Side-Chain Requirements of a Minibinder for a Bacterial SnoaL-like Protein

A binder that lies across a β-sheet has to cover nonpolar side chains without stranding the charged groups among them, since burying a charge is costly unless a partner replaces the lost water. The site examined here, on a bacterial SnoaL-like domain-containing protein, posed this problem with a mixture of aliphatic, aromatic and charged residues on its strands and adjoining loops.

The target sequence was: MATKETFQQAAERIYHSWDKALSDDDVETLLALYAPDVVFESPAVPLTMGTESGVCHGRDELRPVLERVAARKPPLRTYYRTGYLTDGERTMIFEYPRHAPDGEQMDFVEVMEIVDGLIQRHCVYWGWRGVKVIQDDAYHK

The starting design, a helical minibinder of 90 residues, was: MEELRRVLRENGLDATDASTVVLFMELIESRVDRGQSERRIANAADAYMEALRAMFERAGLYGPEHRPGYRRAERFAESVLAELVERARQ

Predicted complex (target, then binder):
Amino acid sequence: MATKETFQQAAERIYHSWDKALSDDDVETLLALYAPDVVFESPAVPLTMGTESGVCHGRDELRPVLERVAARKPPLRTYYRTGYLTDGERTMIFEYPRHAPDGEQMDFVEVMEIVDGLIQRHCVYWGWRGVKVIQDDAYHK
Amino acid sequence: MEELRRVLRENGLDATDASTVVLFMELIESRVDRGQSERRIANAADAYMEALRAMFERAGLYGPEHRPGYRRAERFAESVLAELVERARQ
């Protein structure tokens, strides 16, 4: 008899699997964590795709963003990656910091709504340093 | 944090977004509890205030007719963050 995965079990699995897949540049494994009709929003979308919108609808629109982000990702800072928080039923949040060129930290916050064991909505929030650093690298257009 | 959630809901954020803002504050509180420097906590607090603005914009709650509501939420969130930053000094 199959046991239904709880929200807490899904959050734990997604937190670790997402980090590993991104670190390994494993876009297929990353995409499999998302609902087929996911809504993804990030400053990375216009910066990588040249679009006005920061929103991707569905895995097909999300794939090229993830591919380009993986190719350009700054190195991770690991000392702030000790956990995640949840509201107990739908939303998981965790910090995902990266090195800035000046040796400081870029603060990224990942906000994921998890429904039926998949990421149904994913919003990425960049701190002020993160926006500046990525804009300077990606915005030399 | 219950008062912050109520203020956010009163100014238009839905339950999920209000919970997200509370989670941002809890992330800052975790940094305080781990003994991070005041500078690092203040820098994270600034970043998370930008996230609050972005959240209100996405919800359609940042245009001129909604700006007073955003400013009420902003001031309350800033007061919560200021208390956390002050705690880091101690």
């Amino acid at each position: 008899m199959a046991t239904k995965e709880t929200f807490q079990q899904a959050a734990e699995r997604i937190y670790h699997s997402w980090d590993k897949a991104l670190s390994d540049d494993d876009v297929e494994t990353l995409l499999a964590l998302y609902a087929p009709d996911v809504v993804f929003e990030s400053p990375a979308v216009p910066l990588t795709m040249g679009t006005e919108s920061g929103v991707c609808h569905g895995r097909d629109e999300l794939r090229p963003v993830l591919e380009r982000v993986a190719a350009r990702k700054p190195p991770l800072r690991t000392y702030y990656r000790t956990g995640y928080l949840t509201d107990g039923e739908r939303t998981m949040i965790f910090e995902y910091p990266r090195h800035a060129p000046d040796g400081e930290q870029m603060d990224f916050v990942e906000v994921m709504e998890i429904v039926d064991g998949l990421i149904q909505r994913h919003c990425v929030y960049w701190g002020w340093r993160g926006v500046k650093v990525i804009q300077d690298d990606a915005y030399h257009k | 944090m219950e008062e912050l959630r109520r203020v956010l809901r009163e100014n238009g954020l839905d339950a999920t977004d209000a919970s997200t803002v509370v989670l941002f504050m809890e992330l800052i509180e975790s940094r305080v509890d781990r003994g991070q420097s005041e500078r690092r906590i203040a820098n994270a607090a600034d970043a998370y205030m930008e996230a609050l603005r972005a959240m209100f914009e996405r919800a359609g709650l940042y245009g001129p007719e909604h700006r007073p509501g955003y400013r009420r939420a902003e001031r309350f969130a800033e007061s919560v963050l200021a208390e956390l930053v002050e705690r880091a000094r101690q």

All structures and binding outcomes were computed, and none was tested by experiment. In the starting model, the binder's second helix laid Leu23, Phe24 and Leu27 around target Ile93, while its third helix ran past target Tyr125 and Trp128. Each candidate carried one or more changes to the binder and was compared with the incumbent, the best design up to that point.

Adding Y48N was predicted to make binding no different. Neither tyrosine nor asparagine at this third-helix position kept a lasting contact with the target, so the ring seemed dispensable. The starting design remained the incumbent.

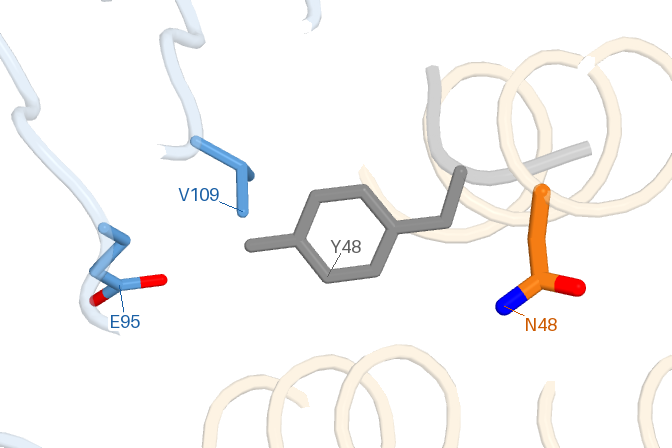
Y48N is shown with target Glu95 and Val109, with the old side chain in gray, the new one in orange and target residues in blue. Each close-up shows one of several predicted models, with close polar atoms joined by dashes; the text counts only contacts that most of the models share.

After F24D, modelled binding was greatly reduced. Binder Phe24 had rested against target Ile93, Val109, Val111 and Tyr125, and with aspartate the binder could not be placed reliably. A short carboxylate probably left this nonpolar patch uncovered and was itself costly to bury.

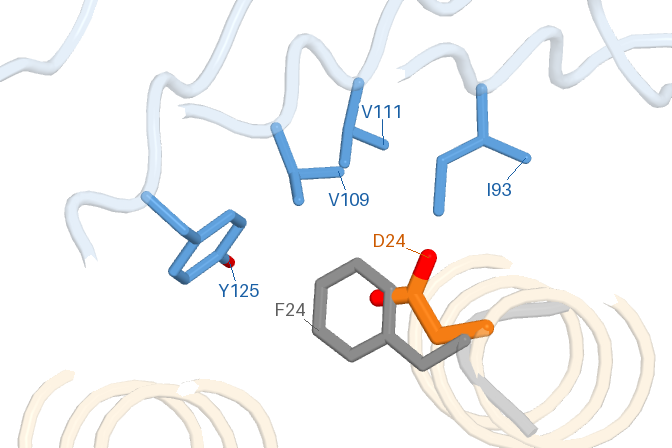
F24D is shown laid onto the earlier design's pose, with target Ile93, Val109, Val111 and Tyr125.

In the calculations, A47I + M55W appeared neutral. On the third helix, Ala47 had only grazed target Gly127, whereas isoleucine met target Asp107, Val109, Tyr125, Trp126 and Gly127. Binder Trp55 leaned on target Tyr125, while binder Thr16 lost contact with target Glu113. The added packing brought no net gain, and neither change was kept.

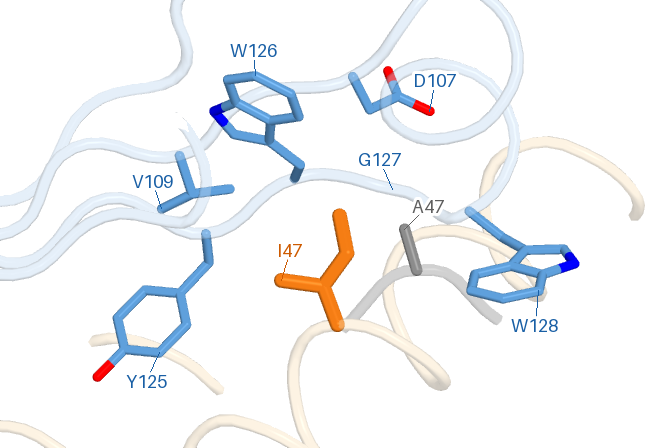
A47I is shown with target Asp107, Val109, Tyr125, Trp126, Gly127 and Trp128.

As a variant of the incumbent, M55S was a stronger predicted binder and was carried forward. Methionine had brushed target Tyr125; serine made no persistent contact, but binder Glu50 now lay against that tyrosine. The smaller residue may have let the third helix settle more favorably.

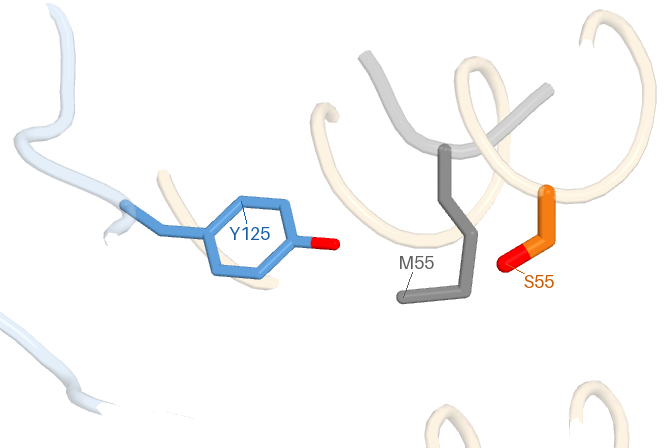
M55S is shown with target Tyr125.

Introducing L23T was expected to make binding much weaker. Binder Leu23 had fitted against target Leu85, Thr86, Thr91 and Ile93. Threonine no longer reached Thr91, binder Arg31 and Arg34 lost some packing, and binder Asp17 approached the like charge of target Glu113. The shorter, more polar side chain probably filled this site poorly.

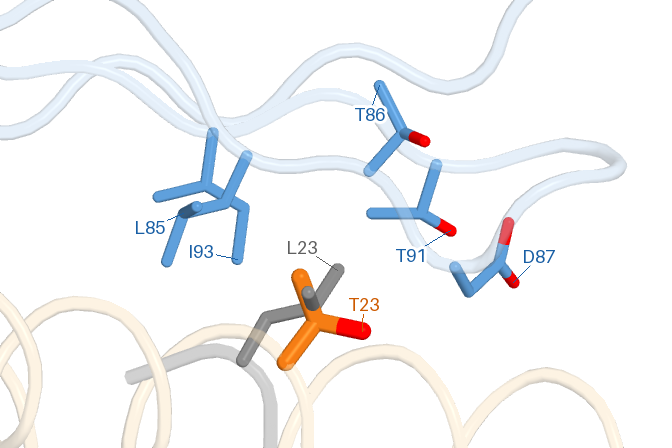
L23T is shown with target Leu85, Thr86, Asp87, Thr91 and Ile93.

Computed binding after E50M was essentially unchanged, and the incumbent stood. Binder Glu50 had lain against target Tyr125, whereas methionine only skimmed target Trp126. Neither the charge nor that contact seemed essential in this background.

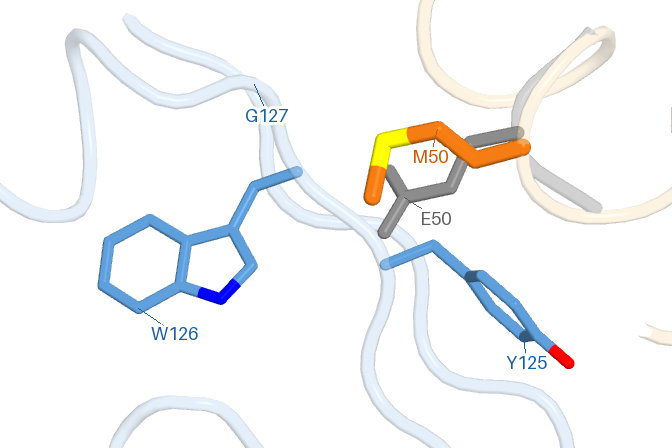
E50M is shown with target Tyr125, Trp126 and Gly127.

According to the models, E26A had little effect on binding, and it was not retained. Glutamate and alanine at this second-helix position both made only glancing contact with target Leu85, as expected of a peripheral site.

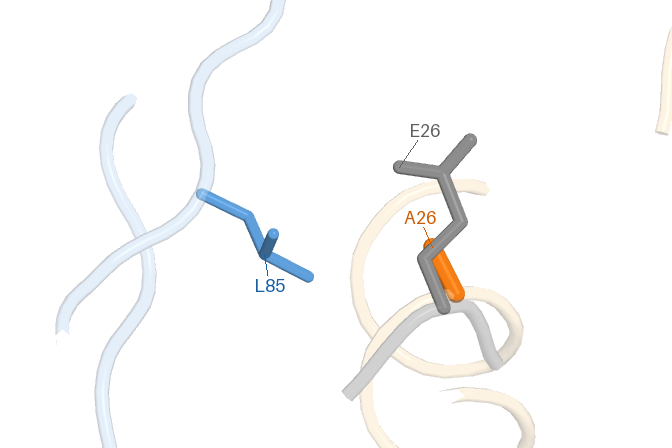
E26A is shown with target Leu85.

The F24E candidate was a far weaker predicted binder than the incumbent. The ring that had covered target Ile93, Val109, Val111 and Tyr125 was gone, and no dependable binding orientation emerged. Glutamate's extra methylene apparently did not relieve the mismatch inferred for aspartate.

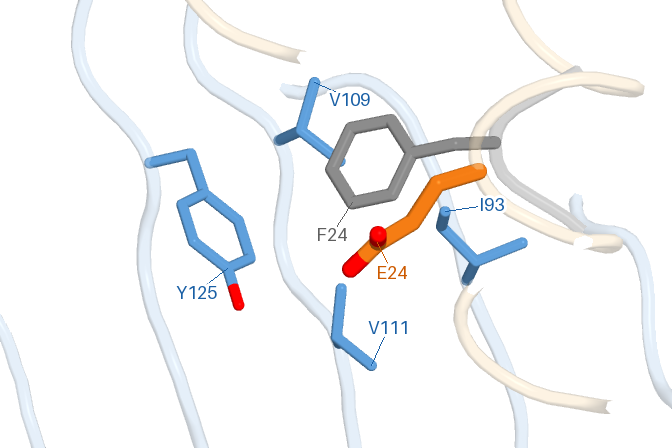
F24E is shown with target Ile93, Val109, Val111 and Tyr125.

Adding E26D + R58H was predicted to weaken binding. Binder residue 26 still only grazed target Leu85. On the third helix, histidine replaced an arginine close to the like charge of target Arg121 and hydrogen-bonded to that residue, which also gained a salt bridge with binder Asp17. However, the binder shifted, losing the salt bridge from its Arg34 to target Glu95 and the packing of its Arg31 and Glu50 on target Asp107 and Tyr125, respectively. These losses may have outweighed the local gains, though neither change was tested alone.

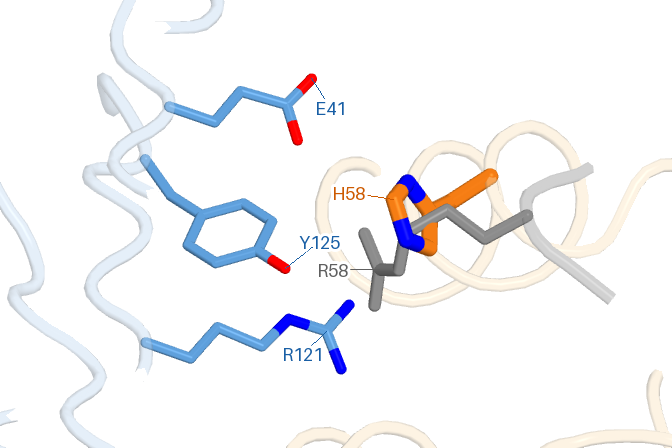
R58H is shown with target Glu41, Arg121 and Tyr125.

With S19Y, modelled binding fell sharply. Ser19, on the binder's second helix, had hydrogen-bonded to Asp87 in a target loop, and the tyrosine variant gave no trustworthy complex. The ring was plausibly too large for the space beside that loop.

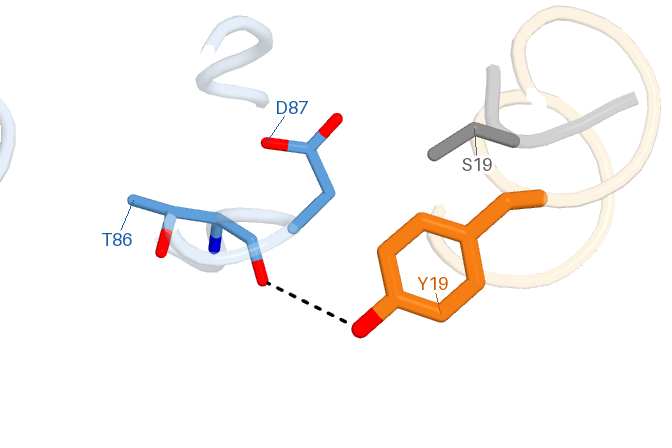
S19Y is shown with target Thr86 and Asp87.

In the calculations, A42E + V80M appeared to boost binding, and both changes entered the incumbent. Neither position, on the third and fourth helices respectively, held a steady target contact before or after in this comparison. Elsewhere, binder Arg58 gained a hydrogen bond to target Tyr125, binder Leu27 exchanged target Glu95 for Leu85, and binder Phe24 lost target Val111 and Tyr125. The benefit may have been indirect and could not be assigned to either change.

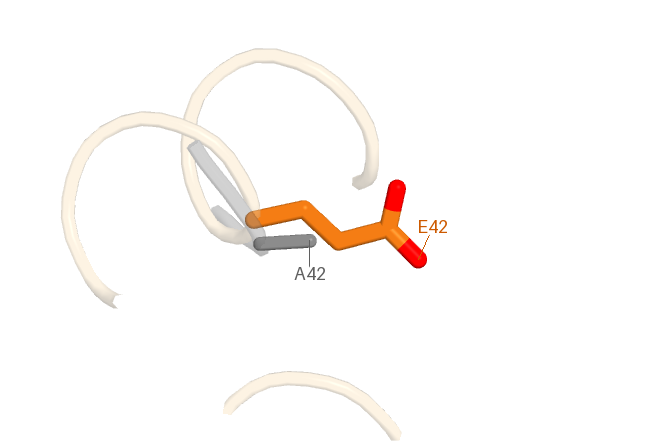
A42E is shown with no target residue close enough to be drawn.

As a variant of this incumbent, F24V + S30L was a much weaker binder in the prediction. Binder Phe24 had contacted target Ile93 and Val109, while Ser30, on the same helix, had no regular partner; the candidate could not be positioned with confidence. Loss of the ring was the likelier cause given the other changes at position 24, but a contribution from leucine could not be excluded.

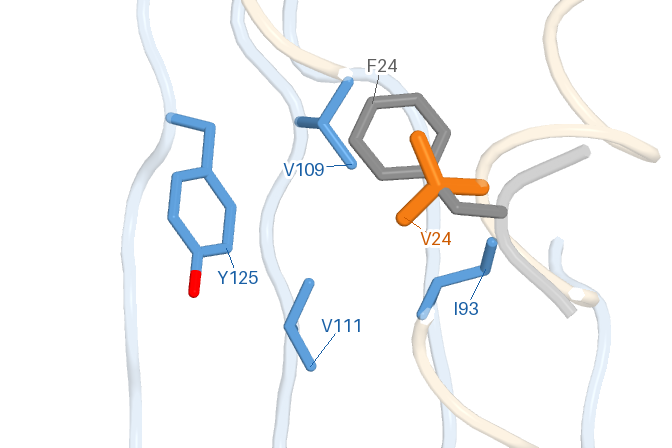
F24V is shown with target Ile93, Val109, Val111 and Tyr125.

Introducing E50D was expected to make binding weaker. Binder Glu50 by now both rested on target Tyr125 and hydrogen-bonded to the backbone of target Trp126 and Gly127, whereas aspartate scarcely reached Tyr125 and Gly127. Since methionine had been tolerated in an earlier background, the penalty perhaps came from keeping a charge on a side chain too short to reach its partners.

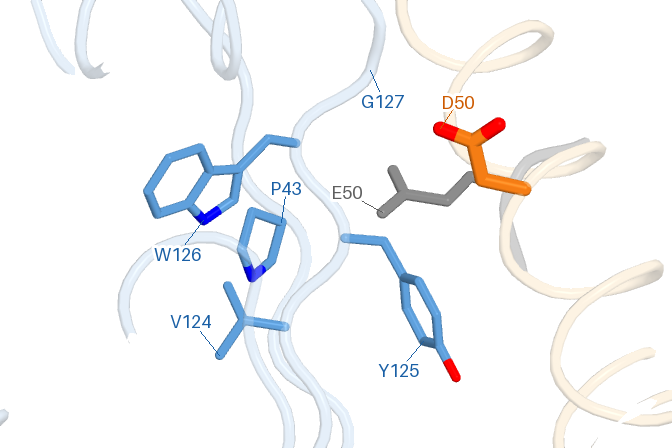
E50D is shown with target Pro43, Val124, Tyr125, Trp126 and Gly127.

Computed binding after F24Y + A47L was reduced. Binder Tyr24 kept the contacts with target Ile93 and Val109, and binder Leu47 pressed on target Val109, Tyr125, Trp126 and Gly127, which alanine had only brushed. However, binder Arg40 lost its salt bridge to target Asp107, and binder Asp46 left target Trp128. A buried hydroxyl or crowding by leucine could each have been responsible.

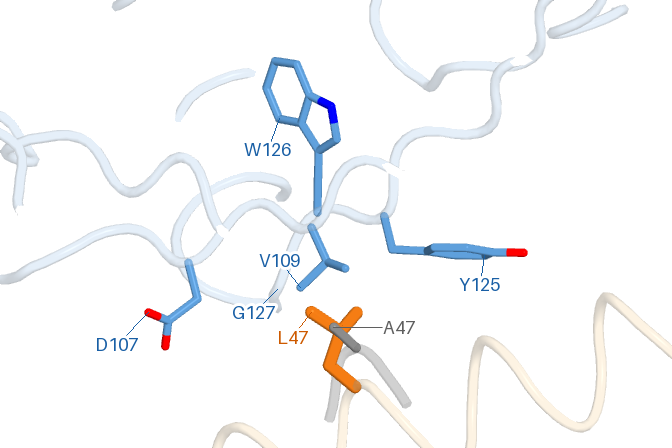
A47L is shown with target Asp107, Val109, Tyr125, Trp126 and Gly127.

According to the models, A44L strengthened binding, and it was carried forward. Alanine at this third-helix position had made no sustained contact, while leucine lightly touched target Glu95, Asp107 and Val109. It may have filled a gap over the sheet, although such light contacts offered only a partial explanation.

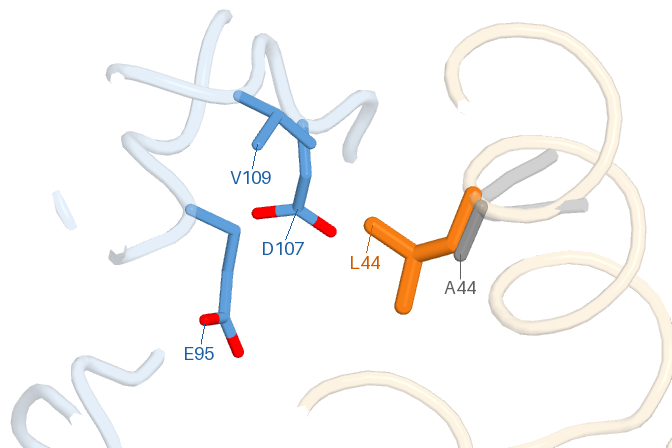
A44L is shown with target Glu95, Asp107 and Val109.

The R31Y + R34T candidate was a weaker predicted binder than the incumbent. Both second-helix arginines had hydrogen-bonded to the target loop backbone, Arg31 at Gly83 and Arg34 at Thr82, and Arg31 had formed a salt bridge with target Glu95. Tyrosine hydrogen-bonded to target Thr82 and Glu95 but lacked the charge, and threonine made no lasting contact. Binder Arg40 also switched from target Asp107 to Glu95. A looser hold on the loop was a plausible cause, but the two changes were not separated.

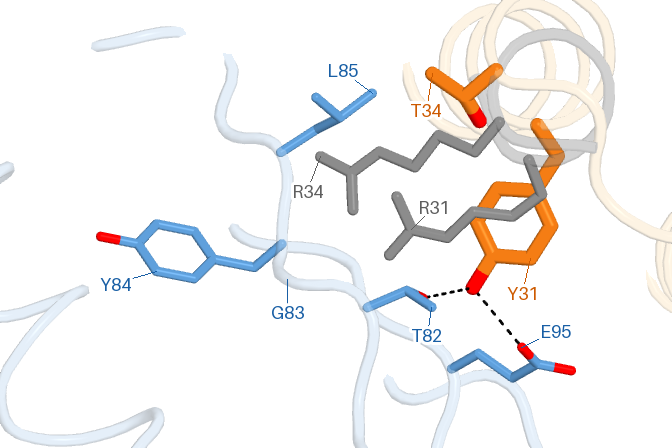
R31Y + R34T is shown with target Thr82, Gly83, Tyr84, Leu85 and Glu95.

Adding R39D was predicted to leave binding about the same, and it was not adopted. Arg39, on the binder's third helix, had paired with target Glu104 while lying near the like charge of target Arg129. Aspartate paired with Arg129 instead, and binder Gln36 and Asn43 gained hydrogen bonds to the target. One electrostatic arrangement seemed to substitute for the other.

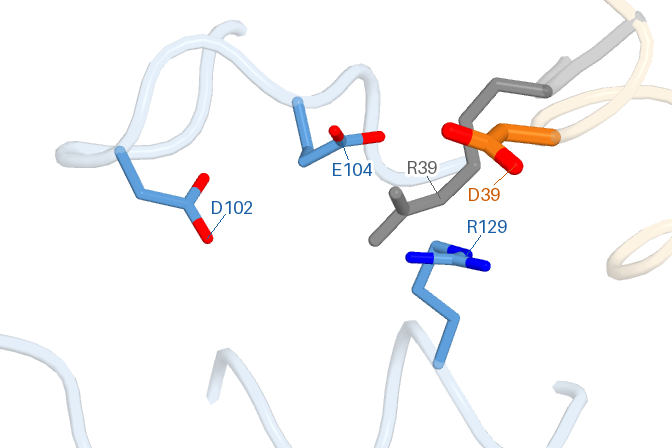
R39D is shown with target Asp102, Glu104 and Arg129.

The best design of the series carried A42E + A44L + M55S + V80M. Its interface was modelled with confidence, and it was predicted to bind far better than the starting design.

Its sequence was: MEELRRVLRENGLDATDASTVVLFMELIESRVDRGQSERRIENLADAYMEALRASFERAGLYGPEHRPGYRRAERFAESMLAELVERARQ

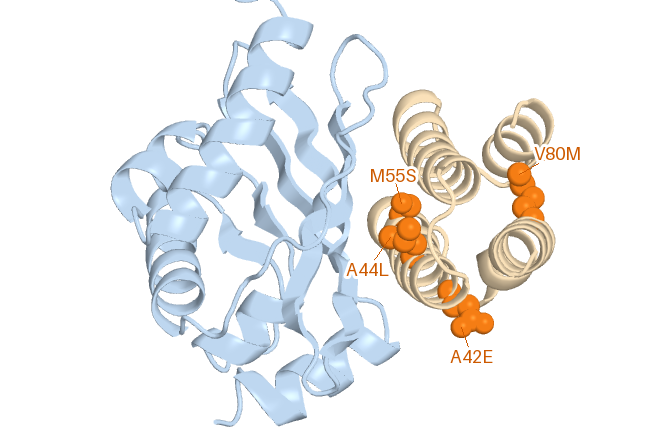
The final complex is shown with the target in pale blue, the binder in pale orange and the side chains changed by A42E + A44L + M55S + V80M as orange spheres.

Overall, the predictions favored a nonpolar center, with binder Leu23, Phe24 and the unvaried Leu27 gathered around target Ile93. Around it they favored long polar side chains: binder Arg31 and Arg34 at the target's Thr82 loop, binder Glu50 at the backbone of target Trp126 and Gly127, and binder Arg40 and Arg58 opposite target Asp107 and Glu41, although none of these arginines was varied alone. Leucine was preferred at binder position 44 and serine at 19 and 55. Binder Glu42 and Met80 were favored as a pair, with Glu42 forming a salt bridge to target Arg129 in the final model, while binder positions 26, 39 and 48 each tolerated a very different residue.

The predictions argued most strongly against a carboxylate at binder position 24, threonine at 23 and a bulky ring at 19, and also against shortening the acid at 50. Larger residues at 47, tried only alongside other changes, added contacts without improving predicted binding.